# Mutations in a nanobody modelled against a pentatricopeptide repeat protein

Target, a pentatricopeptide repeat-containing protein from *Kingdonia uniflora*: MRSKGLTPNTITYTCLIDGLCKVGRVARAQEFFMKMQARGPSPDVYTYNTLANGLFTNGSYTEAMRLFEELENGGLKADIVTYNTVINHLIP

Starting nanobody, numbered sequentially along the chain: QVQLQESGGGLVQAGGSLRLSCVASGRHDDLPFHVWFRQAPGKERKFVAAIVDEERKYAESVKGRFTISRDNAKNTVHLQMNSLKPEDTAVYYCHSIDIDDFTGYWGKGTQVTVSS

Structure prediction before any mutation:
Amino acid sequence: MRSKGLTPNTITYTCLIDGLCKVGRVARAQEFFMKMQARGPSPDVYTYNTLANGLFTNGSYTEAMRLFEELENGGLKADIVTYNTVINHLIP
Amino acid sequence: QVQLQESGGGLVQAGGSLRLSCVASGRHDDLPFHVWFRQAPGKERKFVAAIVDEERKYAESVKGRFTISRDNAKNTVHLQMNSLKPEDTAVYYCHSIDIDDFTGYWGKGTQVTVSS
């Protein structure tokens, strides 16, 4: 599988999402992620993992699990990093 | 609507330093996110460094040598580049995104050439 979404723009948006999560602006990161989904570039597995980790770290467990389900339903395969993120944050 | 202008590029000997600047002008209330990319001849643009509010991120190849910073009073973002190497030779681009209207802005780039 070759992802065309690994352009500089995808990397840029992922950096923004990660930065917002790290300064505690998780709701804004989710809004930006949704705009990314609607207008492009499409989030890739790395983008999903970045937001999921930010959600878990900031205590938004229900939203992180919903994001994981969205990834599975959207045709992208969850990878081992995504599963480990979920497991590590649910089992302290 | 927003214009980004890079400056500070040039020719420098290996081991030297340069300070790049990116000035934002036009209508903008808050651009919390700025990224530096670079593009070597015949290659794709690659991530160099980013700043989101006070959070900073760096590509592994520049960590410890480059520092991104922001001067909000002058609407300017800087990239301090120390210990430059020939492989740092590239056109450096400033990029920002207005998160309210999803519009992306790119500067025209500034050439950095590091001679051995």

All structures are computer models of the target with its binder, and every binding outcome is a prediction drawn from them, not a measurement.

## 1. F102→Y

With F102→Y in the binder's CDR3, predicted affinity is higher than for the starting design. Phenylalanine touches target F32 and K35. Tyrosine keeps both, extends to Y13, M36 and R39, and hydrogen-bonds to the backbone of G40. Its hydroxyl plausibly supplies a polar anchor with little added bulk. This mutant becomes the template, the best design so far, on which further mutations are made.

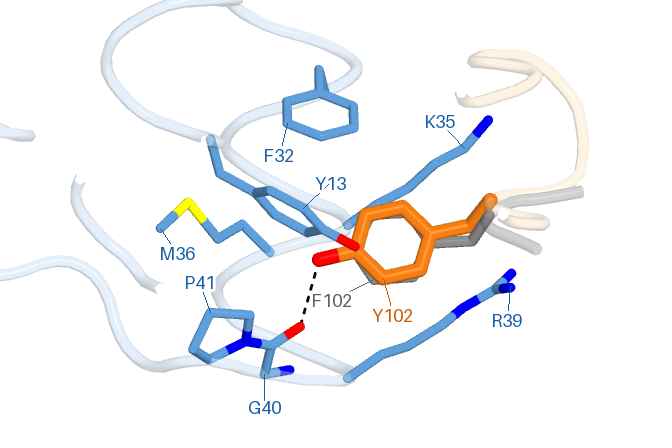
F102→Y beside target Y13, F32, K35, M36, R39, G40 and P41, with the old side chain gray, the new one orange and target residues blue. In every panel, a dashed line is a polar contact in that particular model; a bond that most other predictions lack is treated as absent in the text.

## 2. D53→F and Y102→D

Combining D53→F in CDR2 with Y102→D in CDR3 is expected to reduce affinity. F53 adds contact with target L20 but gives up aspartate's salt bridge to R25. D102 pairs with target R28 and still touches F32, but loses tyrosine's other contacts, and the binder shifts position. Either loss could be responsible. The template stays.

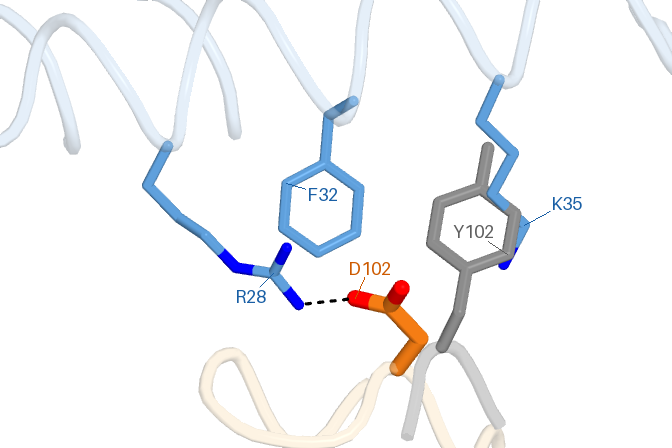
Y102→D near target R28, F32 and K35, with the old binder superimposed on the new pose.

## 3. K57→N and I97→L

The modelled interface deteriorates sharply with K57→N in CDR2 and I97→L in CDR3. In the template, K57 lies against target C15 and forms a salt bridge with D18, while I97 meets the rings of target Y13 and F32. The mutant cannot be placed reliably, so its contacts are unknown and neither mutation can be singled out. Both are discarded.

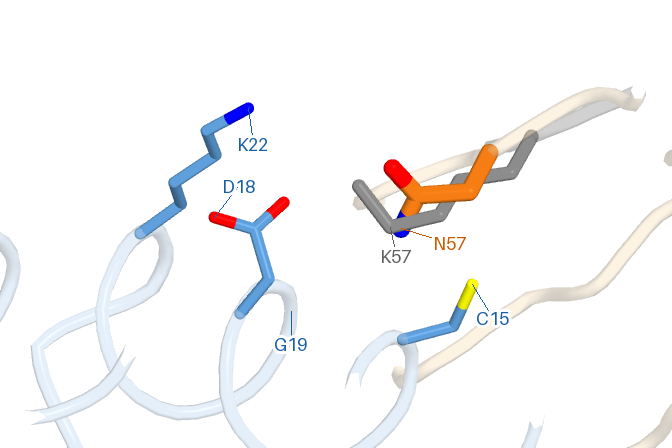
K57→N with target C15, D18, G19 and K22.

## 4. I99→A

Shortening the CDR3 side chain with I99→A lowers predicted affinity. Isoleucine rests against target L16, L20, R28 and F32, whereas alanine only grazes R28. Binder D100 also loses a backbone hydrogen bond to target K35. A methyl group is probably too small to cover this largely hydrophobic patch, and I99 is retained.

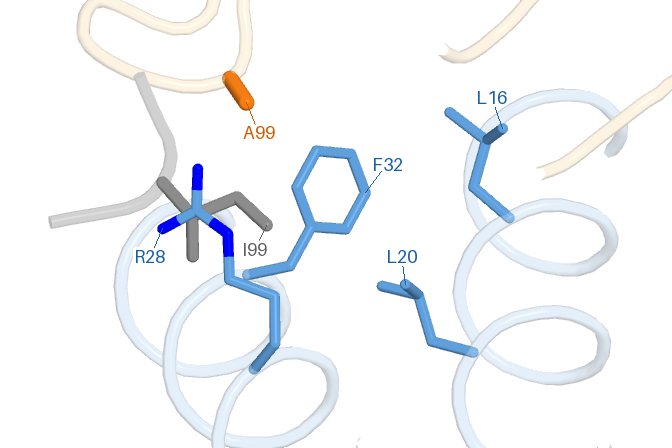
I99→A with target L16, L20, R28 and F32.

## 5. F33→M and K57→F

The mutant carrying F33→M in CDR1 and K57→F in CDR2 scores far below the template in the predictions. It replaces a ring that contacts target T12 and L16 and removes the charge that pairs with target D18. No dependable binding position emerges, leaving the cause unresolved, and the pair is dropped.

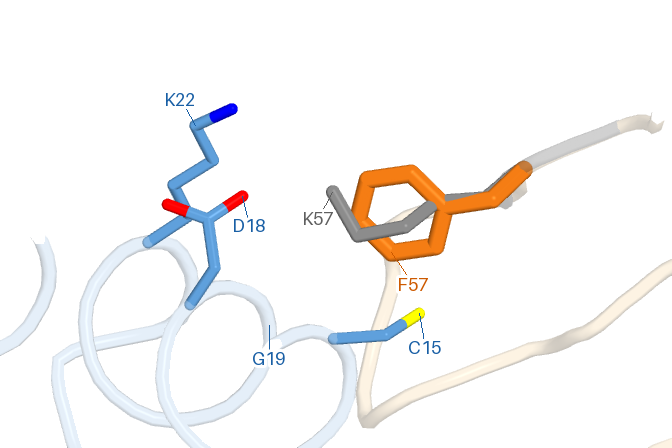
K57→F near target C15, D18, G19 and K22, with the mutant superimposed on the earlier design's pose.

## 6. K57→N and D101→R

K57→N in CDR2 together with D101→R in CDR3 leaves predicted affinity about the same. N57 only brushes target K22 and L90, losing the D18 salt bridge but also lysine's like-charge approach to K22. R101 makes slight contact with target R39 in place of a backbone hydrogen bond. Lost attraction and relieved repulsion may offset each other at position 57. The template is unchanged, but the tolerance of N57 here casts suspicion on L97 in mutant 3.

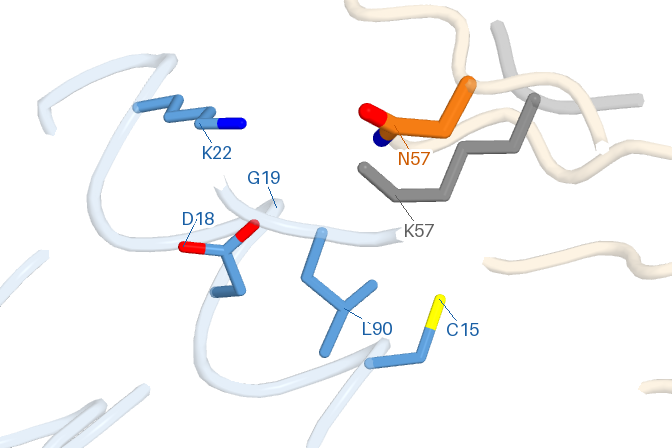
K57→N with target C15, D18, G19, K22 and L90.

## 7. F33→G and I97→V

The modelled interface improves with F33→G in CDR1 and I97→V in CDR3. Glycine gives up the ring's contact with target T12 and hardly reaches L16. V97 keeps target Y13 and F32 and adds L16, while binder V35, F37 and A50 gain contacts with target T12, I11 and C15, respectively. Removing bulk may let the surfaces settle together, although the two mutations are not separated. This mutant becomes the template.

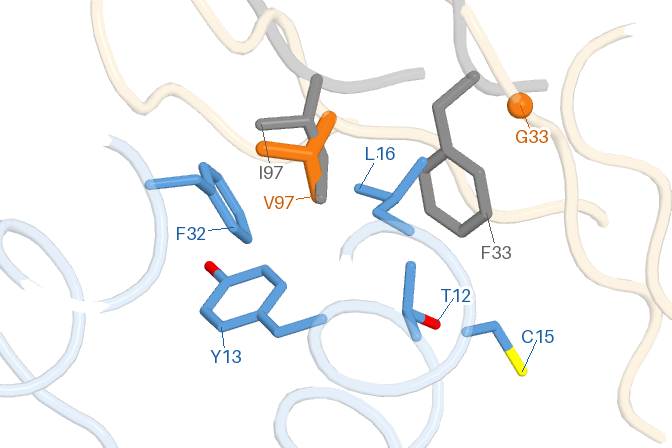
I97→V and F33→G with target T12, Y13, C15, L16 and F32.

## 8. Y58→W and Y102→E

Y58→W in CDR2 with Y102→E in CDR3 scores about level with the template in the predictions. Neither residue at position 58 contacts the target consistently. E102 trades tyrosine's broad footprint for a salt bridge with target R39, and binder D100 loses its bonds to target R28 and K35. The new charge pair, with small contact gains elsewhere, may compensate. Neither mutation is adopted.

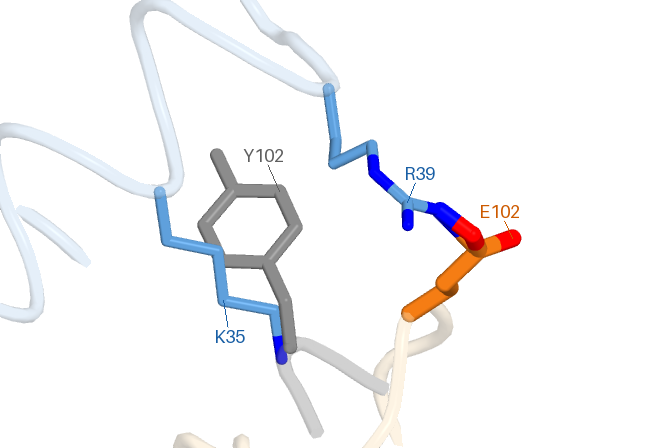
Y102→E near target K35 and R39, with the old binder superimposed on the new pose.

## 9. V52→F

Predicted affinity is much lower with V52→F in CDR2. Valine sits against target L16 and G19, and phenylalanine additionally reaches L20 and V23. However, the binder moves, A50 loses target C15, and D53 and E54 lose target V23. The ring appears too large for the space over G19, gaining contacts at its neighbours' expense. V52 stays.

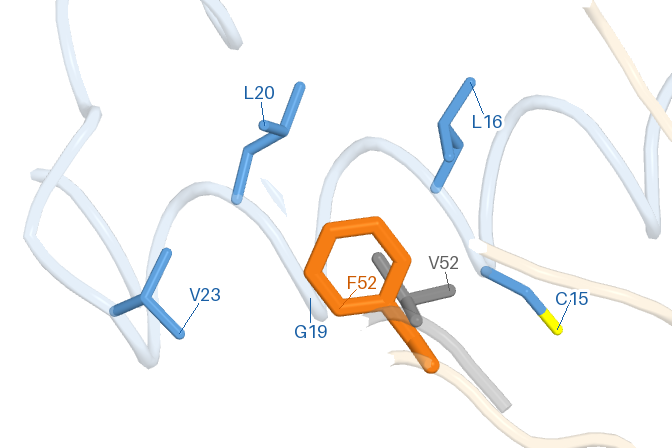
V52→F with target C15, L16, G19, L20 and V23.

## 10. V97→L and D100→S

Two CDR3 mutations, V97→L and D100→S, are together expected to hurt substantially. Leucine keeps valine's contacts and adds target T12. Serine makes no lasting contact, forfeiting the salt bridge to target R28 and the backbone hydrogen bond to K35. Binder Y102 also loses target Y13 and M36. The missing charge could explain the result, as could a poor fit of leucine, which mutant 3 also carries. The template is kept.

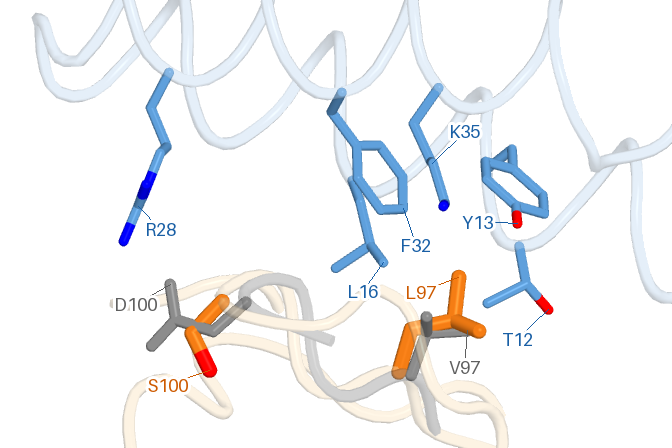
V97→L and D100→S with target T12, Y13, L16, R28, F32 and K35.

## 11. Y102→W

Y102→W in CDR3 scores far below the template in predicted affinity. Tryptophan touches the same target residues as tyrosine and also hydrogen-bonds to the G40 backbone. Elsewhere, binder E54 loses target V23, and D100 loses its hydrogen bond to target K35. The larger ring may strain the loop, but the contacts do not explain so large a drop. Y102 is retained.

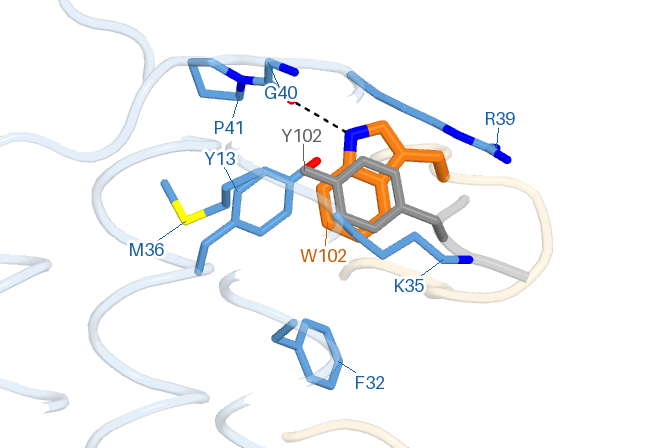
Y102→W with target Y13, F32, K35, M36, R39, G40 and P41.

## 12. I99→F

The modelled interface deteriorates with I99→F in CDR3. Phenylalanine still meets target R28 and F32, but the backbone hydrogen bond to K35 disappears and the binder is repositioned. D100 loses its bonds to target R28 and K35, and Y102 loses target Y13. Taken with the alanine result, this suggests that the site suits a medium-sized aliphatic group. I99 remains.

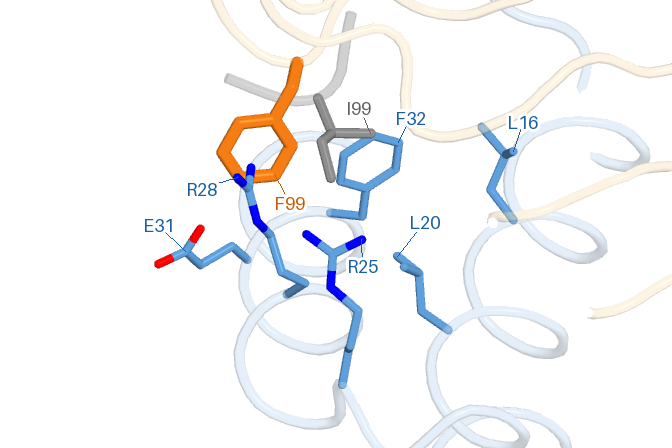
I99→F with target L16, L20, R25, R28, E31 and F32.

## 13. V52→L

V52→L in CDR2 is expected to reduce affinity greatly. Valine's contacts with target L16 and G19 have no counterpart to examine, because the mutant's placement is too uncertain. Leucine is similarly hydrophobic but longer, so the result is consistent with the size limit inferred from phenylalanine. The mutation is discarded.

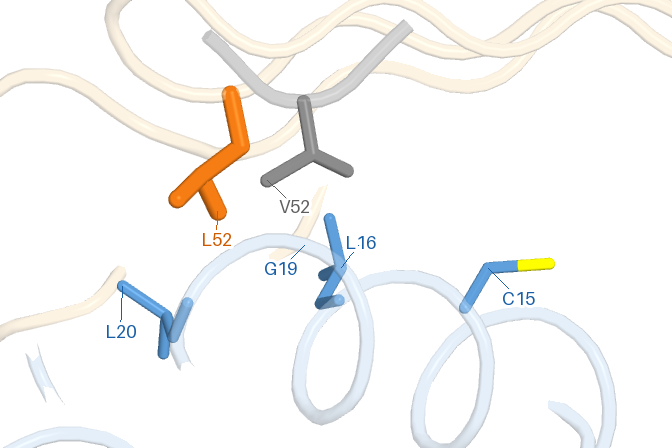
V52→L with target C15, L16, G19 and L20.

## 14. G33→D and D53→E

Predicted affinity falls steeply with G33→D in CDR1 and D53→E in CDR2. D33 presses against target L16, which glycine scarcely touches. E53 keeps aspartate's contact with target V23, while binder E54 loses its own. A carboxylate against leucine, with no positive partner, is a plausible cost, though this pair does not isolate it. The template stands.

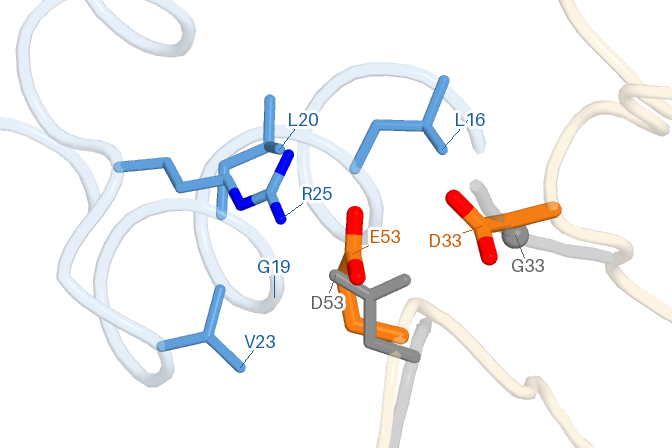
D53→E and G33→D with target L16, G19, L20, V23 and R25.

## 15. H95→F and I99→R

H95→F and I99→R, both in CDR3, are expected to hurt badly. Template H95 touches target N9 and T12 and hydrogen-bonds to T12, which a phenyl ring cannot do. Arginine introduces positive charge where I99 lies against target R28 and F32. Either change could be disruptive, but the model yields no trustworthy arrangement to distinguish them. Neither is kept.

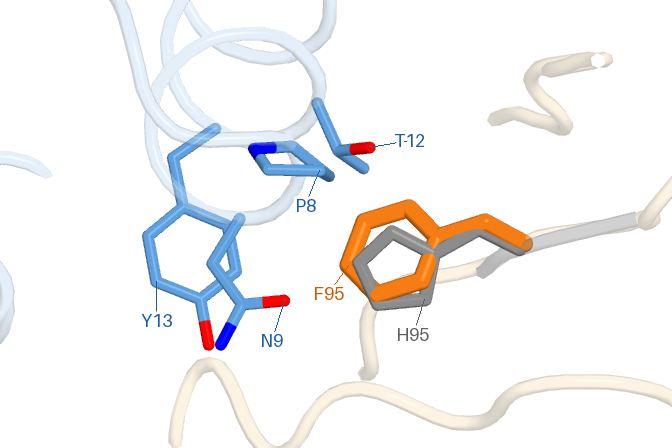
H95→F near target P8, N9, T12 and Y13, with the mutant superimposed on the earlier design's pose.

## 16. E55→R and D100→E

The modelled interface deteriorates markedly with E55→R in CDR2 and D100→E in CDR3. R55 loses glutamate's contact with target G19 and stays beside the positively charged K22. E100 preserves the salt bridge to target R28, but positions 99 and 100 both lose their backbone hydrogen bonds to K35, and the binder shifts. Charge repulsion and the longer acid are both possible causes. The template is unchanged.

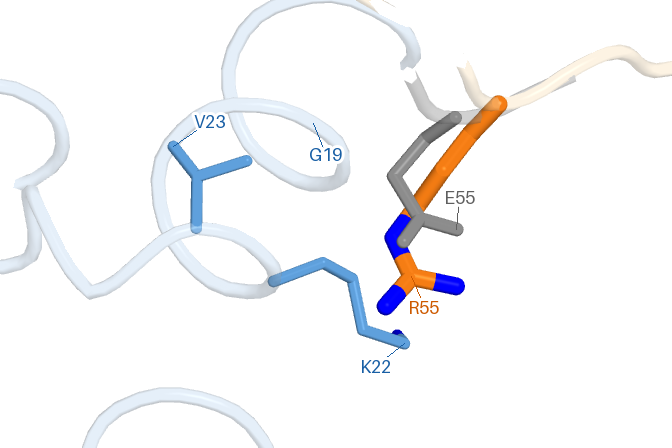
E55→R with target G19, K22 and V23.

## 17. D53→E and E55→N

The CDR2 pair D53→E and E55→N is expected to enhance affinity. E53 keeps target V23 and forms a salt bridge with R25, which D53 lacks in the template. N55 stays against target K22 but no longer touches G19. Glutamate's extra reach may help, although it makes no such bridge in mutant 14, so the gain belongs to the pair. The result also points to D33 as the likelier liability in that earlier mutant. Both mutations enter the template.

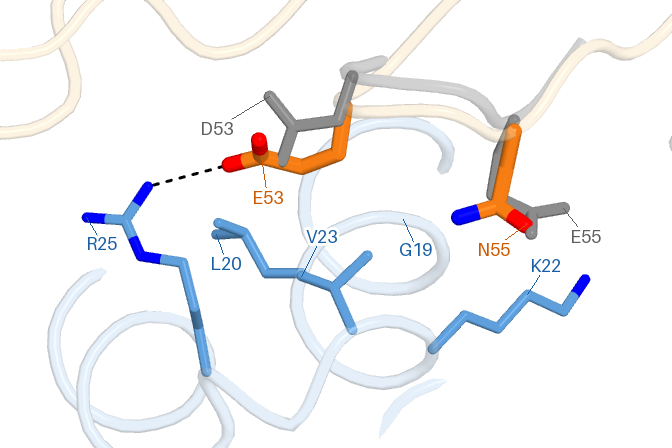
D53→E and E55→N with target G19, L20, K22, V23 and R25.

## 18. V35→F and I99→R

With V35→F in CDR1 and I99→R in CDR3, predicted affinity is far lower. Template V35 contacts target T12, and I99 contacts target L20, R28 and F32. The mutant has no credible docked position. The ring may crowd T12, or arginine may be repelled by R28; both mutants containing R99 fare poorly, but neither tests it alone. The pair is dropped.

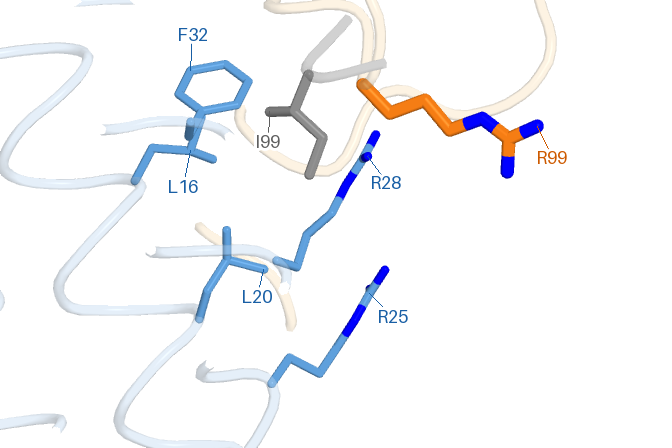
I99→R with target L16, L20, R25, R28 and F32.

## 19. V52→A

V52→A in CDR2 scores below the template in the predictions. Valine here contacts target C15, L16 and G19, whereas alanine keeps only L16. Binder E53 gains target L20, apparently without making up the loss. Alanine seems to underfill a space that leucine and phenylalanine overfill, and V52 is retained.

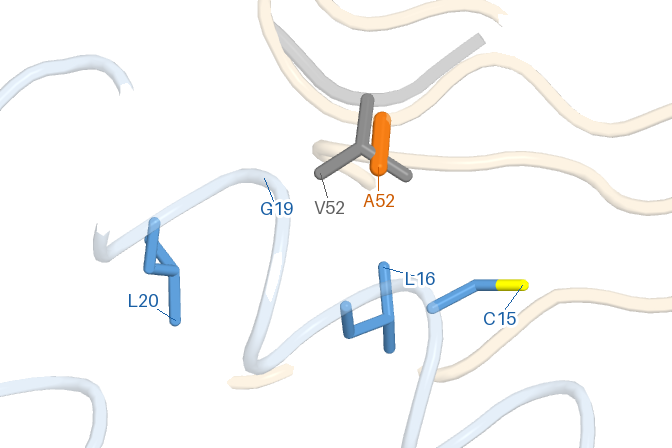
V52→A with target C15, L16, G19 and L20.

## The final design and what the predictions favor

The best design is mutant 17, which carries F33→G, D53→E, E55→N, I97→V and F102→Y. Its predicted affinity is far higher than that of the starting nanobody, and its interface is modelled with moderate confidence.

Final sequence: QVQLQESGGGLVQAGGSLRLSCVASGRHDDLPGHVWFRQAPGKERKFVAAIVEENRKYAESVKGRFTISRDNAKNTVHLQMNSLKPEDTAVYYCHSVDIDDYTGYWGKGTQVTVSS

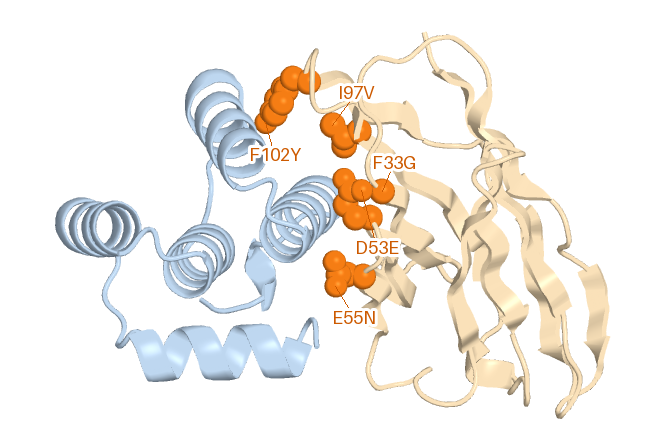
The final complex, with the target pale blue, the binder pale orange and side chains that differ from the start as orange spheres.

The predictions favor compact aliphatic side chains against the target's hydrophobic helical face. Binder V52 covers target C15, L16 and G19, V97 meets Y13, L16 and F32, and I99 lies against L20, R28 and F32. Single mutations support valine at 52 and isoleucine at 99, since both smaller and larger replacements lower predicted affinity. Glycine at 33 and valine at 97 are favored as a pair.

At binder position 102, tyrosine is preferred to phenylalanine and strongly to tryptophan. It spans the target surface from Y13 to R39 and hydrogen-bonds to the G40 backbone, although glutamate is tolerated in one double mutant.

Around this core, the favored design sets acids against the target's arginines: E53 pairs with R25, D100 with R28, and D30 with both. Neutral N55 sits beside target K22, and H95 hydrogen-bonds to target N9 and T12. The salt bridge from binder K57 to target D18 appears less essential.

The clearest changes to avoid are added bulk at binder positions 52, 99 and 102, and alanine at 52 or 99. Evidence from double mutants alone also argues against leucine at 97, aspartate at 33, arginine at 55 or 99, and replacing D100. Touching more target residues does not by itself raise predicted affinity; the models favor side chains that fit without displacing their neighbours.